Researcher: The target is a MoaD family protein: MIVKVKAFANLRKVFGGEMKVNLKEGAVLKDLLSPVFLPPKAAEAIIDNRSGNIKPSILILKNGRNIRFLGGLLAELEDGDEVSIFPPIGGG

The starting nanobody, numbered sequentially along its chain, is: EVQLVESGGGLVQPGRSLTLSCAASGFTVSDAATGWYRQAPGKQRELVAAISDVYELYADSVKGRFTISRDNAKNSIYLQMNSLRPEDTALYYCAATLLATMRTYWGQGTQVTVSS

Co-folded model of the target and the binder:
Amino acid sequence: MIVKVKAFANLRKVFGGEMKVNLKEGAVLKDLLSPVFLPPKAAEAIIDNRSGNIKPSILILKNGRNIRFLGGLLAELEDGDEVSIFPPIGGG
Amino acid sequence: EVQLVESGGGLVQPGRSLTLSCAASGFTVSDAATGWYRQAPGKQRELVAAISDVYELYADSVKGRFTISRDNAKNSIYLQMNSLRPEDTALYYCAATLLATMRTYWGQGTQVTVSS
Repeated sequence: MIVKVKAFANLRKVFGGEMKVNLKEGAVLKDLLSPVFLPPKAAEAIIDNRSGNIKPSILILKNGRNIRFLGGLLAELEDGDEVSIFPPIGGG
Repeated sequence: EVQLVESGGGLVQPGRSLTLSCAASGFTVSDAATGWYRQAPGKQRELVAAISDVYELYADSVKGRFTISRDNAKNSIYLQMNSLRPEDTALYYCAATLLATMRTYWGQGTQVTVSS
């Protein structure tokens, strides 16, 4: 299956804006977020290394819907899905 | 303790082949997403190839020439590099993300130099 990944702001420097990934059936979001696939600095910005969960400040959308309502890191991926990753919006 | 130790780098002539090895300890490679990155002087570190239970991926610049593989019995990851070119000259890093924790570990790298 083919999944499109869009990274925004500082994450774009690594992916050139958008990327297509060929995944086997049964792939979930955490398979896509591994630093072997993502740059290590991007993965450190997205994943809380104490819990293994997505950091609260990171927004990830699958087909425009927040993945927190779709199973988080275990959200299922399907052919033609679009995953958008937004870094923390700055400041306090 | 998680460790990744790369080996197999060296000086080779253009058109030749080289196999890089990465011995893993402290985790089982089948429980991880693993891969190879490289960094040439003055360039950004770039993904070369990655493998997990659900994908096998290659940078466009190495497709058809490089092959990533895993040997679960030896708990090791390999990169077969064929038809080497001078632009493949770089420090090659093994990396692993343990899927249970999403933590990523890096080796110290092995140098590959392709020169006539």

Modeller: All structures and binding outcomes here are computed predictions, not measurements.

Researcher: The first binder mutant takes alanine 33 to phenylalanine, tyrosine 55 to asparagine and arginine 103 to tyrosine. Tyr55 rests against target Leu23; the other two only graze the target. What is the consequence?

Modeller: Decline, as predicted. No reliable pose emerges, so contacts cannot explain it. The start remains our reference.

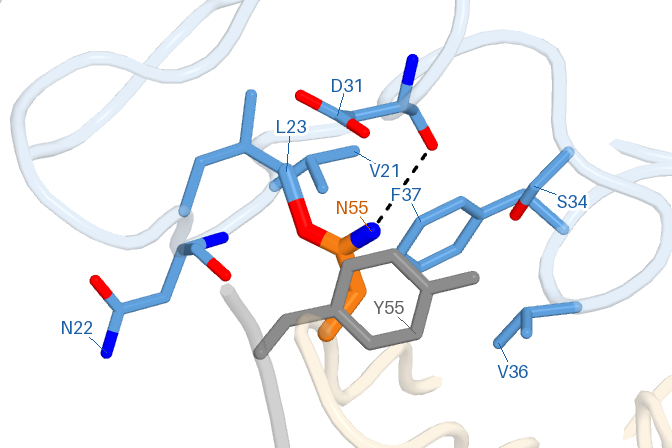
Tyrosine 55 to asparagine near target Leu23 and Phe37, with the old side chain gray, the new orange and target residues blue. Throughout, dashed lines are the polar contacts of just the one model drawn; some don't hold up in repeat predictions, and the text doesn't count them.

Researcher: What happens with aspartate 53 to serine, tyrosine 55 to leucine and arginine 103 to lysine? Asp53 brushes target Lys24, and Arg103 target Asn49.

Modeller: Predicted binding improves, making this the reference. Leu55 contacts target Val21, Leu23 and Phe37, while Ser53 and Lys103 gain backbone-involving hydrogen bonds with target Lys24 and Arg50, respectively. Binder Ala33 and Ala50 also meet target Phe37. Better hydrophobic burial may contribute, though no replacement is isolated.

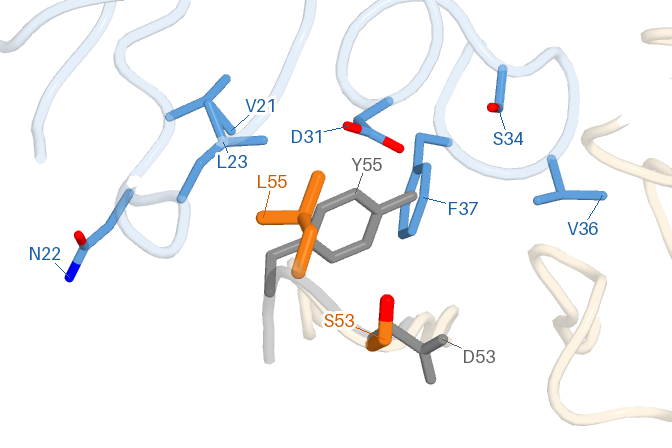
Tyrosine 55 to leucine and aspartate 53 to serine, with target Val21, Leu23 and Phe37.

Researcher: In CDR3, Leu98 lacks steady contact, Met102 touches target Lys30 and Gly52, and Thr104's backbone bonds to target Asn49. Does the binder attach better after leucine 98 to tyrosine, methionine 102 to phenylalanine and threonine 104 to serine?

Modeller: No, it is predicted to attach less well. Phe102 reaches further, including target Leu33 and Ile47, but binder positions 103 and 104 lose their hydrogen bonds, possibly outweighing that gain.

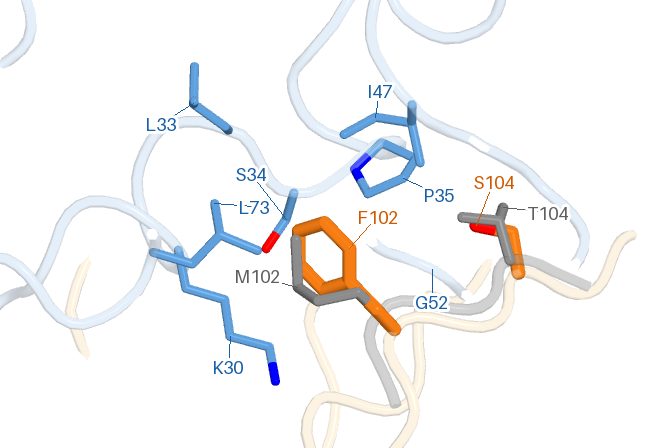
Methionine 102 to phenylalanine and threonine 104 to serine, with target Lys30, Pro35 and Ile47.

Researcher: Should alanine 96 to aspartate with lysine 103 to asparagine be avoided? Ala96 has no stable contact; Lys103 bonds to target Arg50's backbone.

Modeller: Yes, predicted binding drops sharply. Neither new residue holds a contact, and the bonds to target Arg50 and Asn49 disappear, suggesting a loosened CDR3.

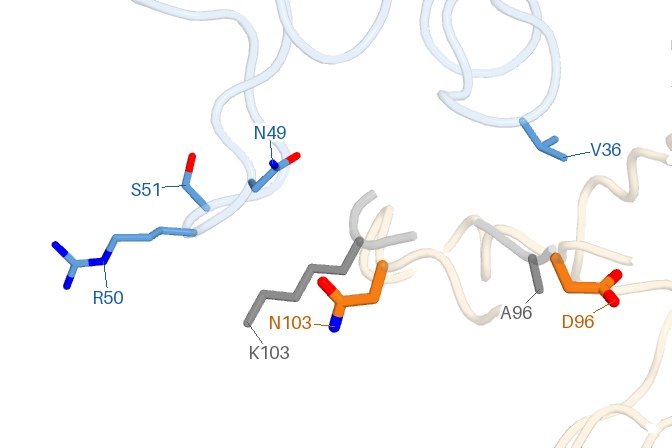
Lysine 103 to asparagine and alanine 96 to aspartate, with target Val36, Asn49 and Arg50.

Researcher: Is alanine 33 to serine, with methionine 102 to phenylalanine and threonine 104 to serine, better, worse or the same? Ala33, in CDR1, touches target Phe37.

Modeller: About the same in the prediction, so the reference stays. Ser33 hydrogen-bonds to target Ser34, Phe102 packs broadly and Ser104 keeps its backbone bond, but binder Ser53 loses its own. The earlier decline may therefore reflect Tyr98, or Ser33 may compensate here.

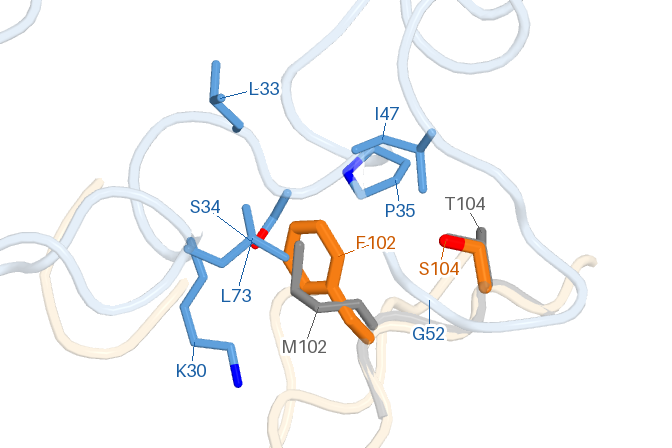
Methionine 102 to phenylalanine and threonine 104 to serine, with target Leu33, Ile47 and Leu73.

Researcher: How would binding shift with leucine 55 to valine and leucine 99 to tyrosine? Leu55 covers target Val21, Leu23 and Phe37; Leu99's backbone bonds to target Lys30.

Modeller: It is expected to weaken greatly, with no dependable pose. Valine may be too short for that patch, or tyrosine too bulky.

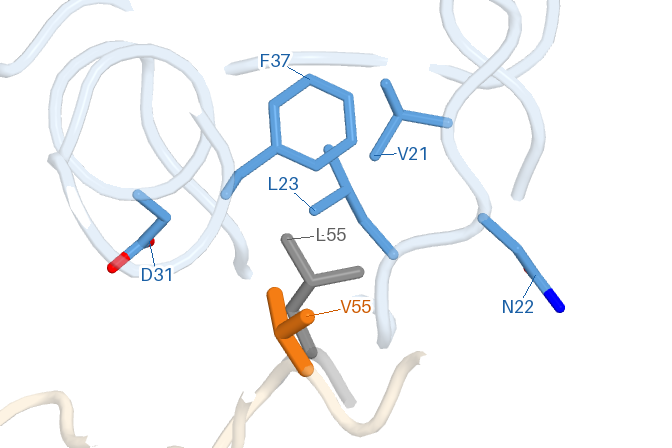
Leucine 55 to valine, with target Val21, Leu23 and Phe37.

Researcher: Ser52 meets target Phe37, Val54 pairs backbones with target Lys24, and Ala95 grazes target Val36. Sum up serine 52 to arginine, valine 54 to alanine and alanine 95 to methionine.

Modeller: Steep predicted decline. The placement is uncertain, but arginine could crowd target Phe37, and alanine offers less packing surface than valine.

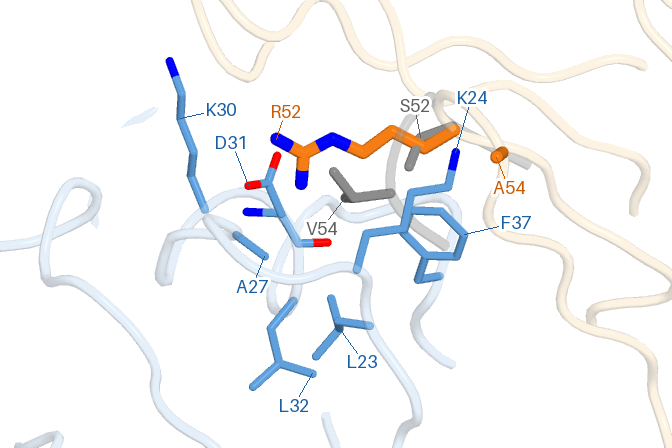
Valine 54 to alanine and serine 52 to arginine, overlaid on the reference pose near target Lys24 and Phe37.

Researcher: What happens with serine 52 to threonine and leucine 99 to methionine, at the contacts with target Phe37 and Lys30?

Modeller: Computed binding deteriorates badly. Both replacements are conservative, and there is no trustworthy pose to explain the loss.

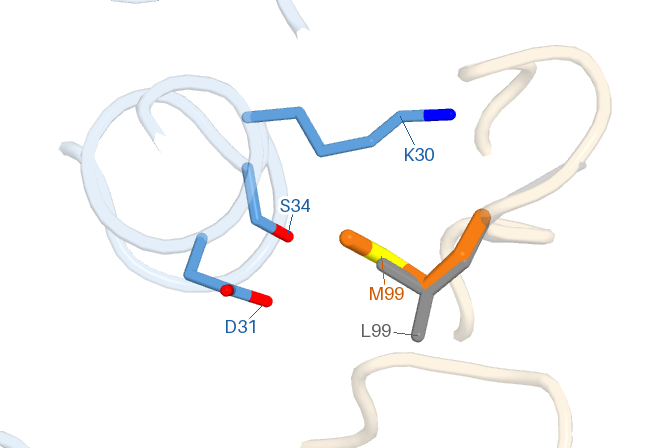
Leucine 99 to methionine, with target Lys30, Asp31 and Ser34.

Researcher: Does the binder attach better after leucine 55 to arginine and leucine 57 to isoleucine? Both CDR2 leucines touch target Phe37.

Modeller: Yes, it is predicted to, and this becomes the reference. Both positions keep their packing, and Arg55 adds hydrogen bonds to the backbone of target Asp31 and Leu32. Its long stem plausibly serves the hydrophobic patch while its tip reaches carbonyls, although Ile57 may contribute.

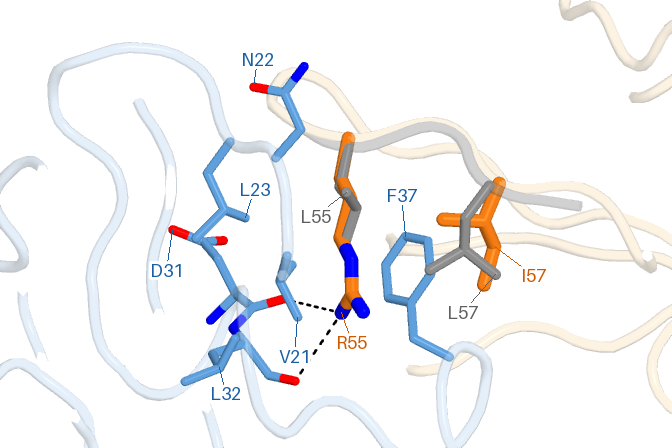
Leucine 55 to arginine and leucine 57 to isoleucine, with target Asp31, Leu32 and Phe37.

Researcher: Should alanine 50 to arginine with lysine 103 to aspartate be avoided? Ala50 adjoins target Phe37; Lys103 bonds to target Arg50.

Modeller: Yes, modelled binding falls steeply, leaving no reliable pose. Arginine may not fit, and aspartate cannot donate lysine's hydrogen bond.

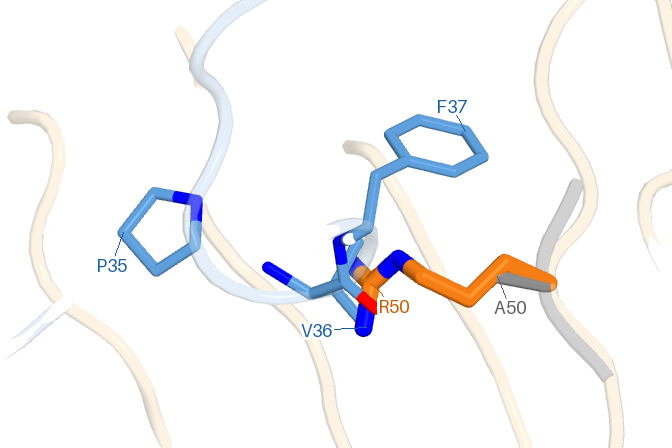
Alanine 50 to arginine, overlaid on the reference pose near target Pro35, Val36 and Phe37.

Researcher: How does serine 52 to arginine with threonine 97 to methionine compare with the reference? Ser52 flanks target Phe37; Thr97 lies along target Ser34 to Val36, bonding to the latter's backbone.

Modeller: Far worse in the prediction, without a settled pose. Losing threonine's hydroxyl could matter, as could crowding by arginine.

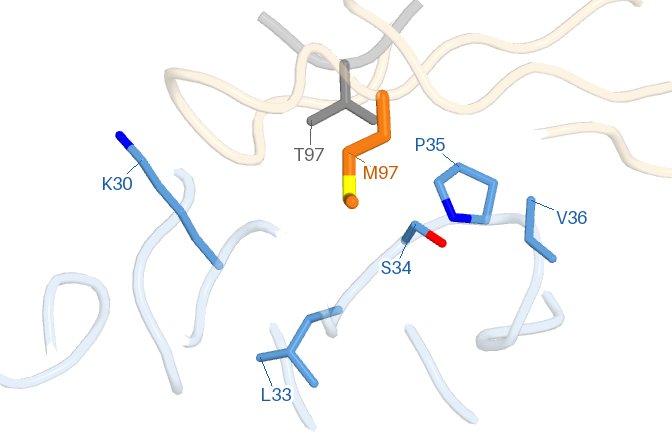
Threonine 97 to methionine, with target Ser34, Pro35 and Val36.

Researcher: How would binding shift if serine 52 to arginine came with alanine 100 to glycine? Ala100 only skims target Lys30.

Modeller: It is expected to weaken severely, again without a credible pose. Every Arg52 mutant fares this way, suggesting limited room, though that replacement never appears alone.

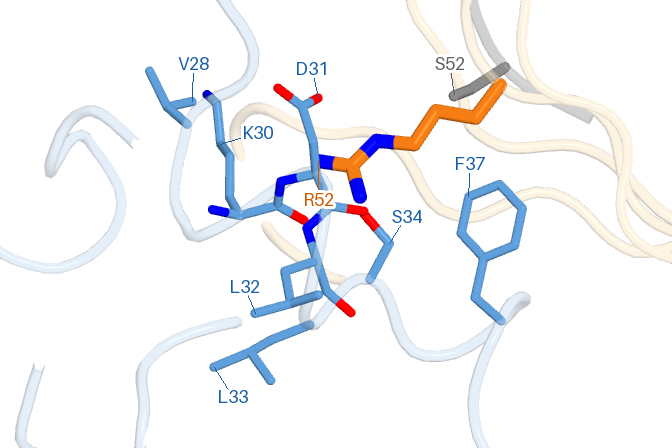
Serine 52 to arginine, overlaid on the reference pose near target Asp31 and Phe37.

Researcher: Briefly, what follows from valine 54 to leucine and threonine 97 to tyrosine? Val54 sits against target Lys24, Ala27 and Asp31; Thr97 bonds to target Val36.

Modeller: A large predicted decline. No pose is convincing; either larger side chain might overfill its site.

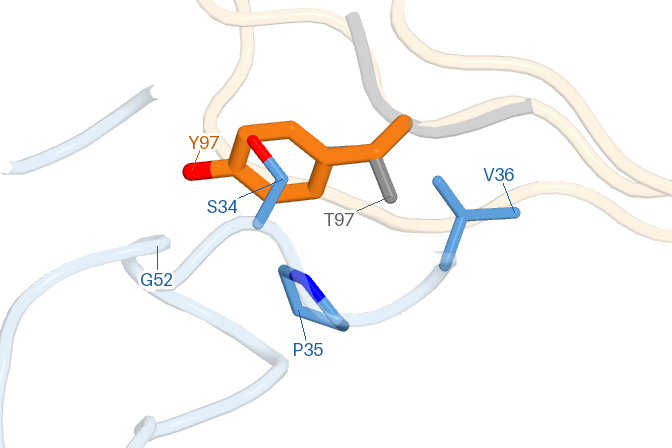
Threonine 97 to tyrosine, overlaid on the reference pose near target Ser34, Pro35 and Val36.

Researcher: What happens with isoleucine 51 to methionine and isoleucine 57 to leucine? Ile51 scarcely reaches target Phe37, while Ile57 leans on it.

Modeller: Predicted binding improves, and this becomes the reference. Met51 still just grazes target Phe37 and the restored Leu57 still rests on it, so the contacts do not explain the gain.

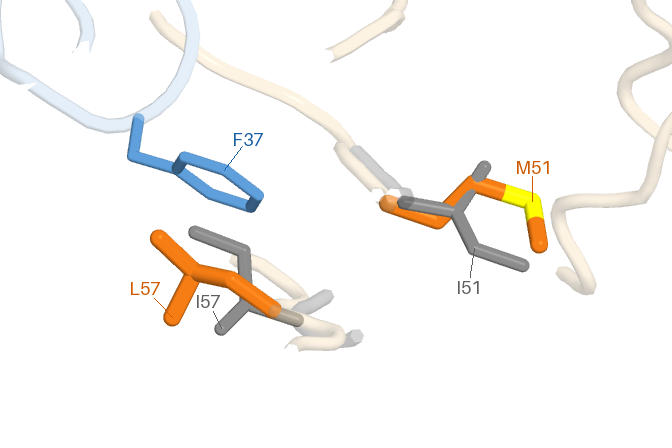
Isoleucine 57 to leucine and isoleucine 51 to methionine, with target Phe37.

Researcher: Does the binder attach better after alanine 50 to valine and threonine 104 to glutamine? The old residues contact target Phe37 and Asn49, respectively.

Modeller: No, less well, according to the prediction. Both new residues reach target Val36, but the bond to target Asn49 goes, as does binder Tyr37's bond to target Pro35. The new contacts may not repay those losses.

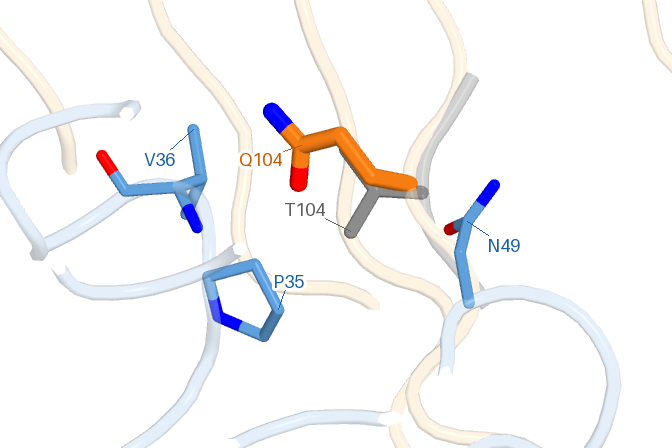
Threonine 104 to glutamine, with target Pro35, Val36 and Asn49.

Researcher: Should valine 54 to tryptophan with methionine 102 to glutamine be avoided? Val54 pairs with target Lys24; Met102 touches target Lys30, Gly52 and Leu73.

Modeller: Yes, computed binding plunges and the pose is unresolved. Tryptophan may be oversized, and glutamine too polar for methionine's site.

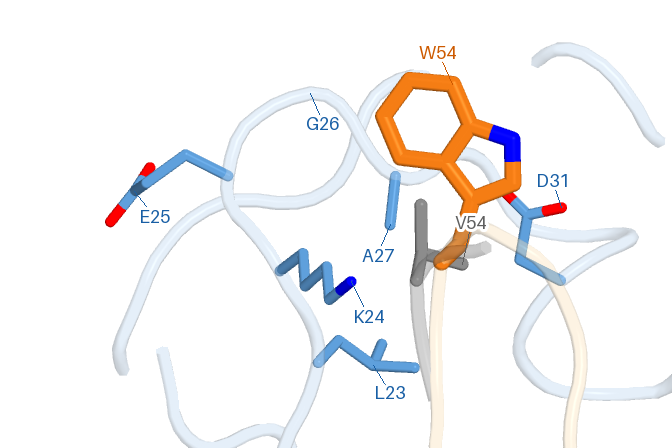
Valine 54 to tryptophan, with target Lys24, Ala27 and Asp31.

Researcher: Arg55 and Leu57 cover target Phe37, and Ala95 brushes target Val36. Is the mutant with arginine 55 to tyrosine, leucine 57 to asparagine and alanine 95 to aspartate better, worse or the same?

Modeller: Much worse, as modelled, with no firm pose. It probably forfeits arginine's hydrogen bonds and brings polar groups against hydrophobic surface.

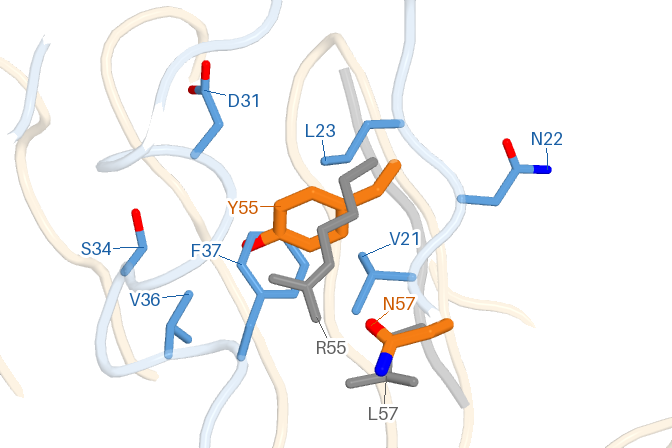
Arginine 55 to tyrosine and leucine 57 to asparagine, overlaid on the reference pose near target Leu23 and Phe37.

Researcher: How would binding shift with arginine 55 to isoleucine and threonine 104 to tryptophan? Arg55 bonds to target Asp31 and Leu32, Thr104 to target Asn49.

Modeller: It is predicted to weaken greatly. Trp104 keeps the backbone bond and adds packing, including target Pro35 and Ile47. Ile55 covers the hydrophobic patch but lacks arginine's hydrogen bonds, which may matter more than added surface.

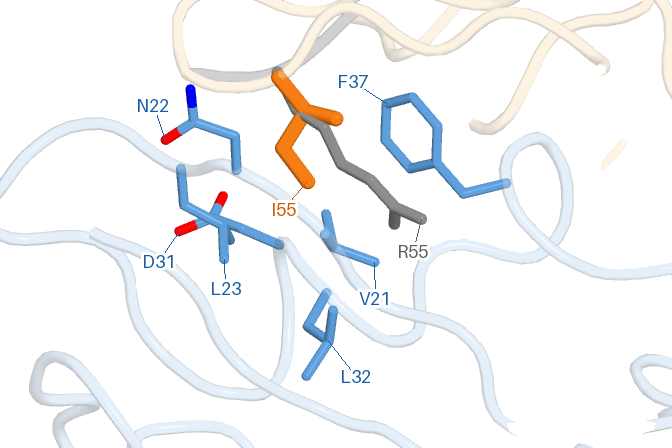
Arginine 55 to isoleucine, with target Leu23, Asp31 and Leu32.

Researcher: Sum up valine 54 to asparagine with threonine 101 to proline. Val54 nestles against target Lys24, Ala27 and Asp31; Thr101 skims target Ser51 and Gly52.

Modeller: Sharp predicted decline. Asn54 keeps the backbone pairing and bonds to target Asp31, but binder Tyr37 and Thr97 lose bonds to target Val36, and binder Leu99 its bond to target Lys30. Proline may distort CDR3, though asparagine could share responsibility.

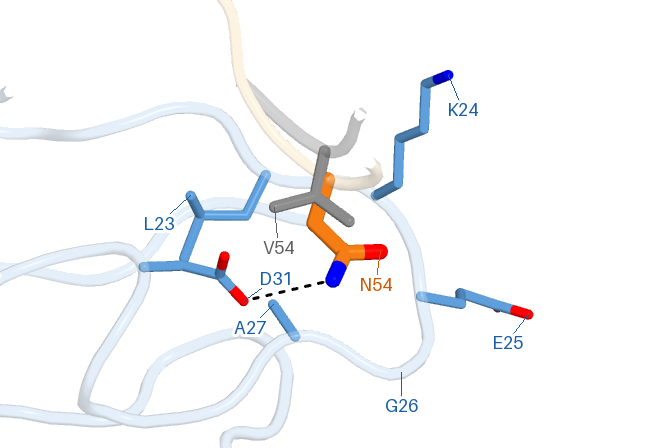
Valine 54 to asparagine, with target Lys24, Ala27 and Asp31.

Researcher: Which design is best overall?

Modeller: The one carrying Met51, Ser53, Arg55 and Lys103. It is predicted to bind far better than the start, with moderate confidence in its interface: EVQLVESGGGLVQPGRSLTLSCAASGFTVSDAATGWYRQAPGKQRELVAAMSSVRELYADSVKGRFTISRDNAKNSIYLQMNSLRPEDTALYYCAATLLATMKTYWGQGTQVTVSS

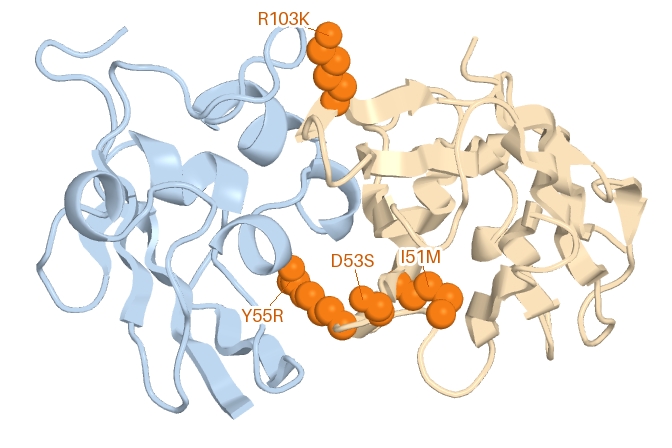
The final complex, target pale blue and binder pale orange, with side chains differing from the start as orange spheres.

Researcher: What does this target want from a binder?

Modeller: The predictions favor enclosing target Phe37 with small binder residues, Ala33, Ala50 and Ser52, and the hydrophobic Leu47 and Leu57. They favor compact Val54 against target Lys24, and Arg55 to combine hydrophobic packing with hydrogen bonds to the target backbone.

The binder's framework Tyr37 and CDR3 Thr97 and Lys103 also donate hydrogen bonds to that backbone. Its Met102 supplies nonpolar packing, while Leu99 and Thr104 bond through their own backbones.

Because replacements come in groups, individual preferences remain inferences. Still, the predictions disfavor extra bulk at binder positions 50, 52, 54 and 97, a polar residue at 57, and trading established hydrogen bonds for more contact surface.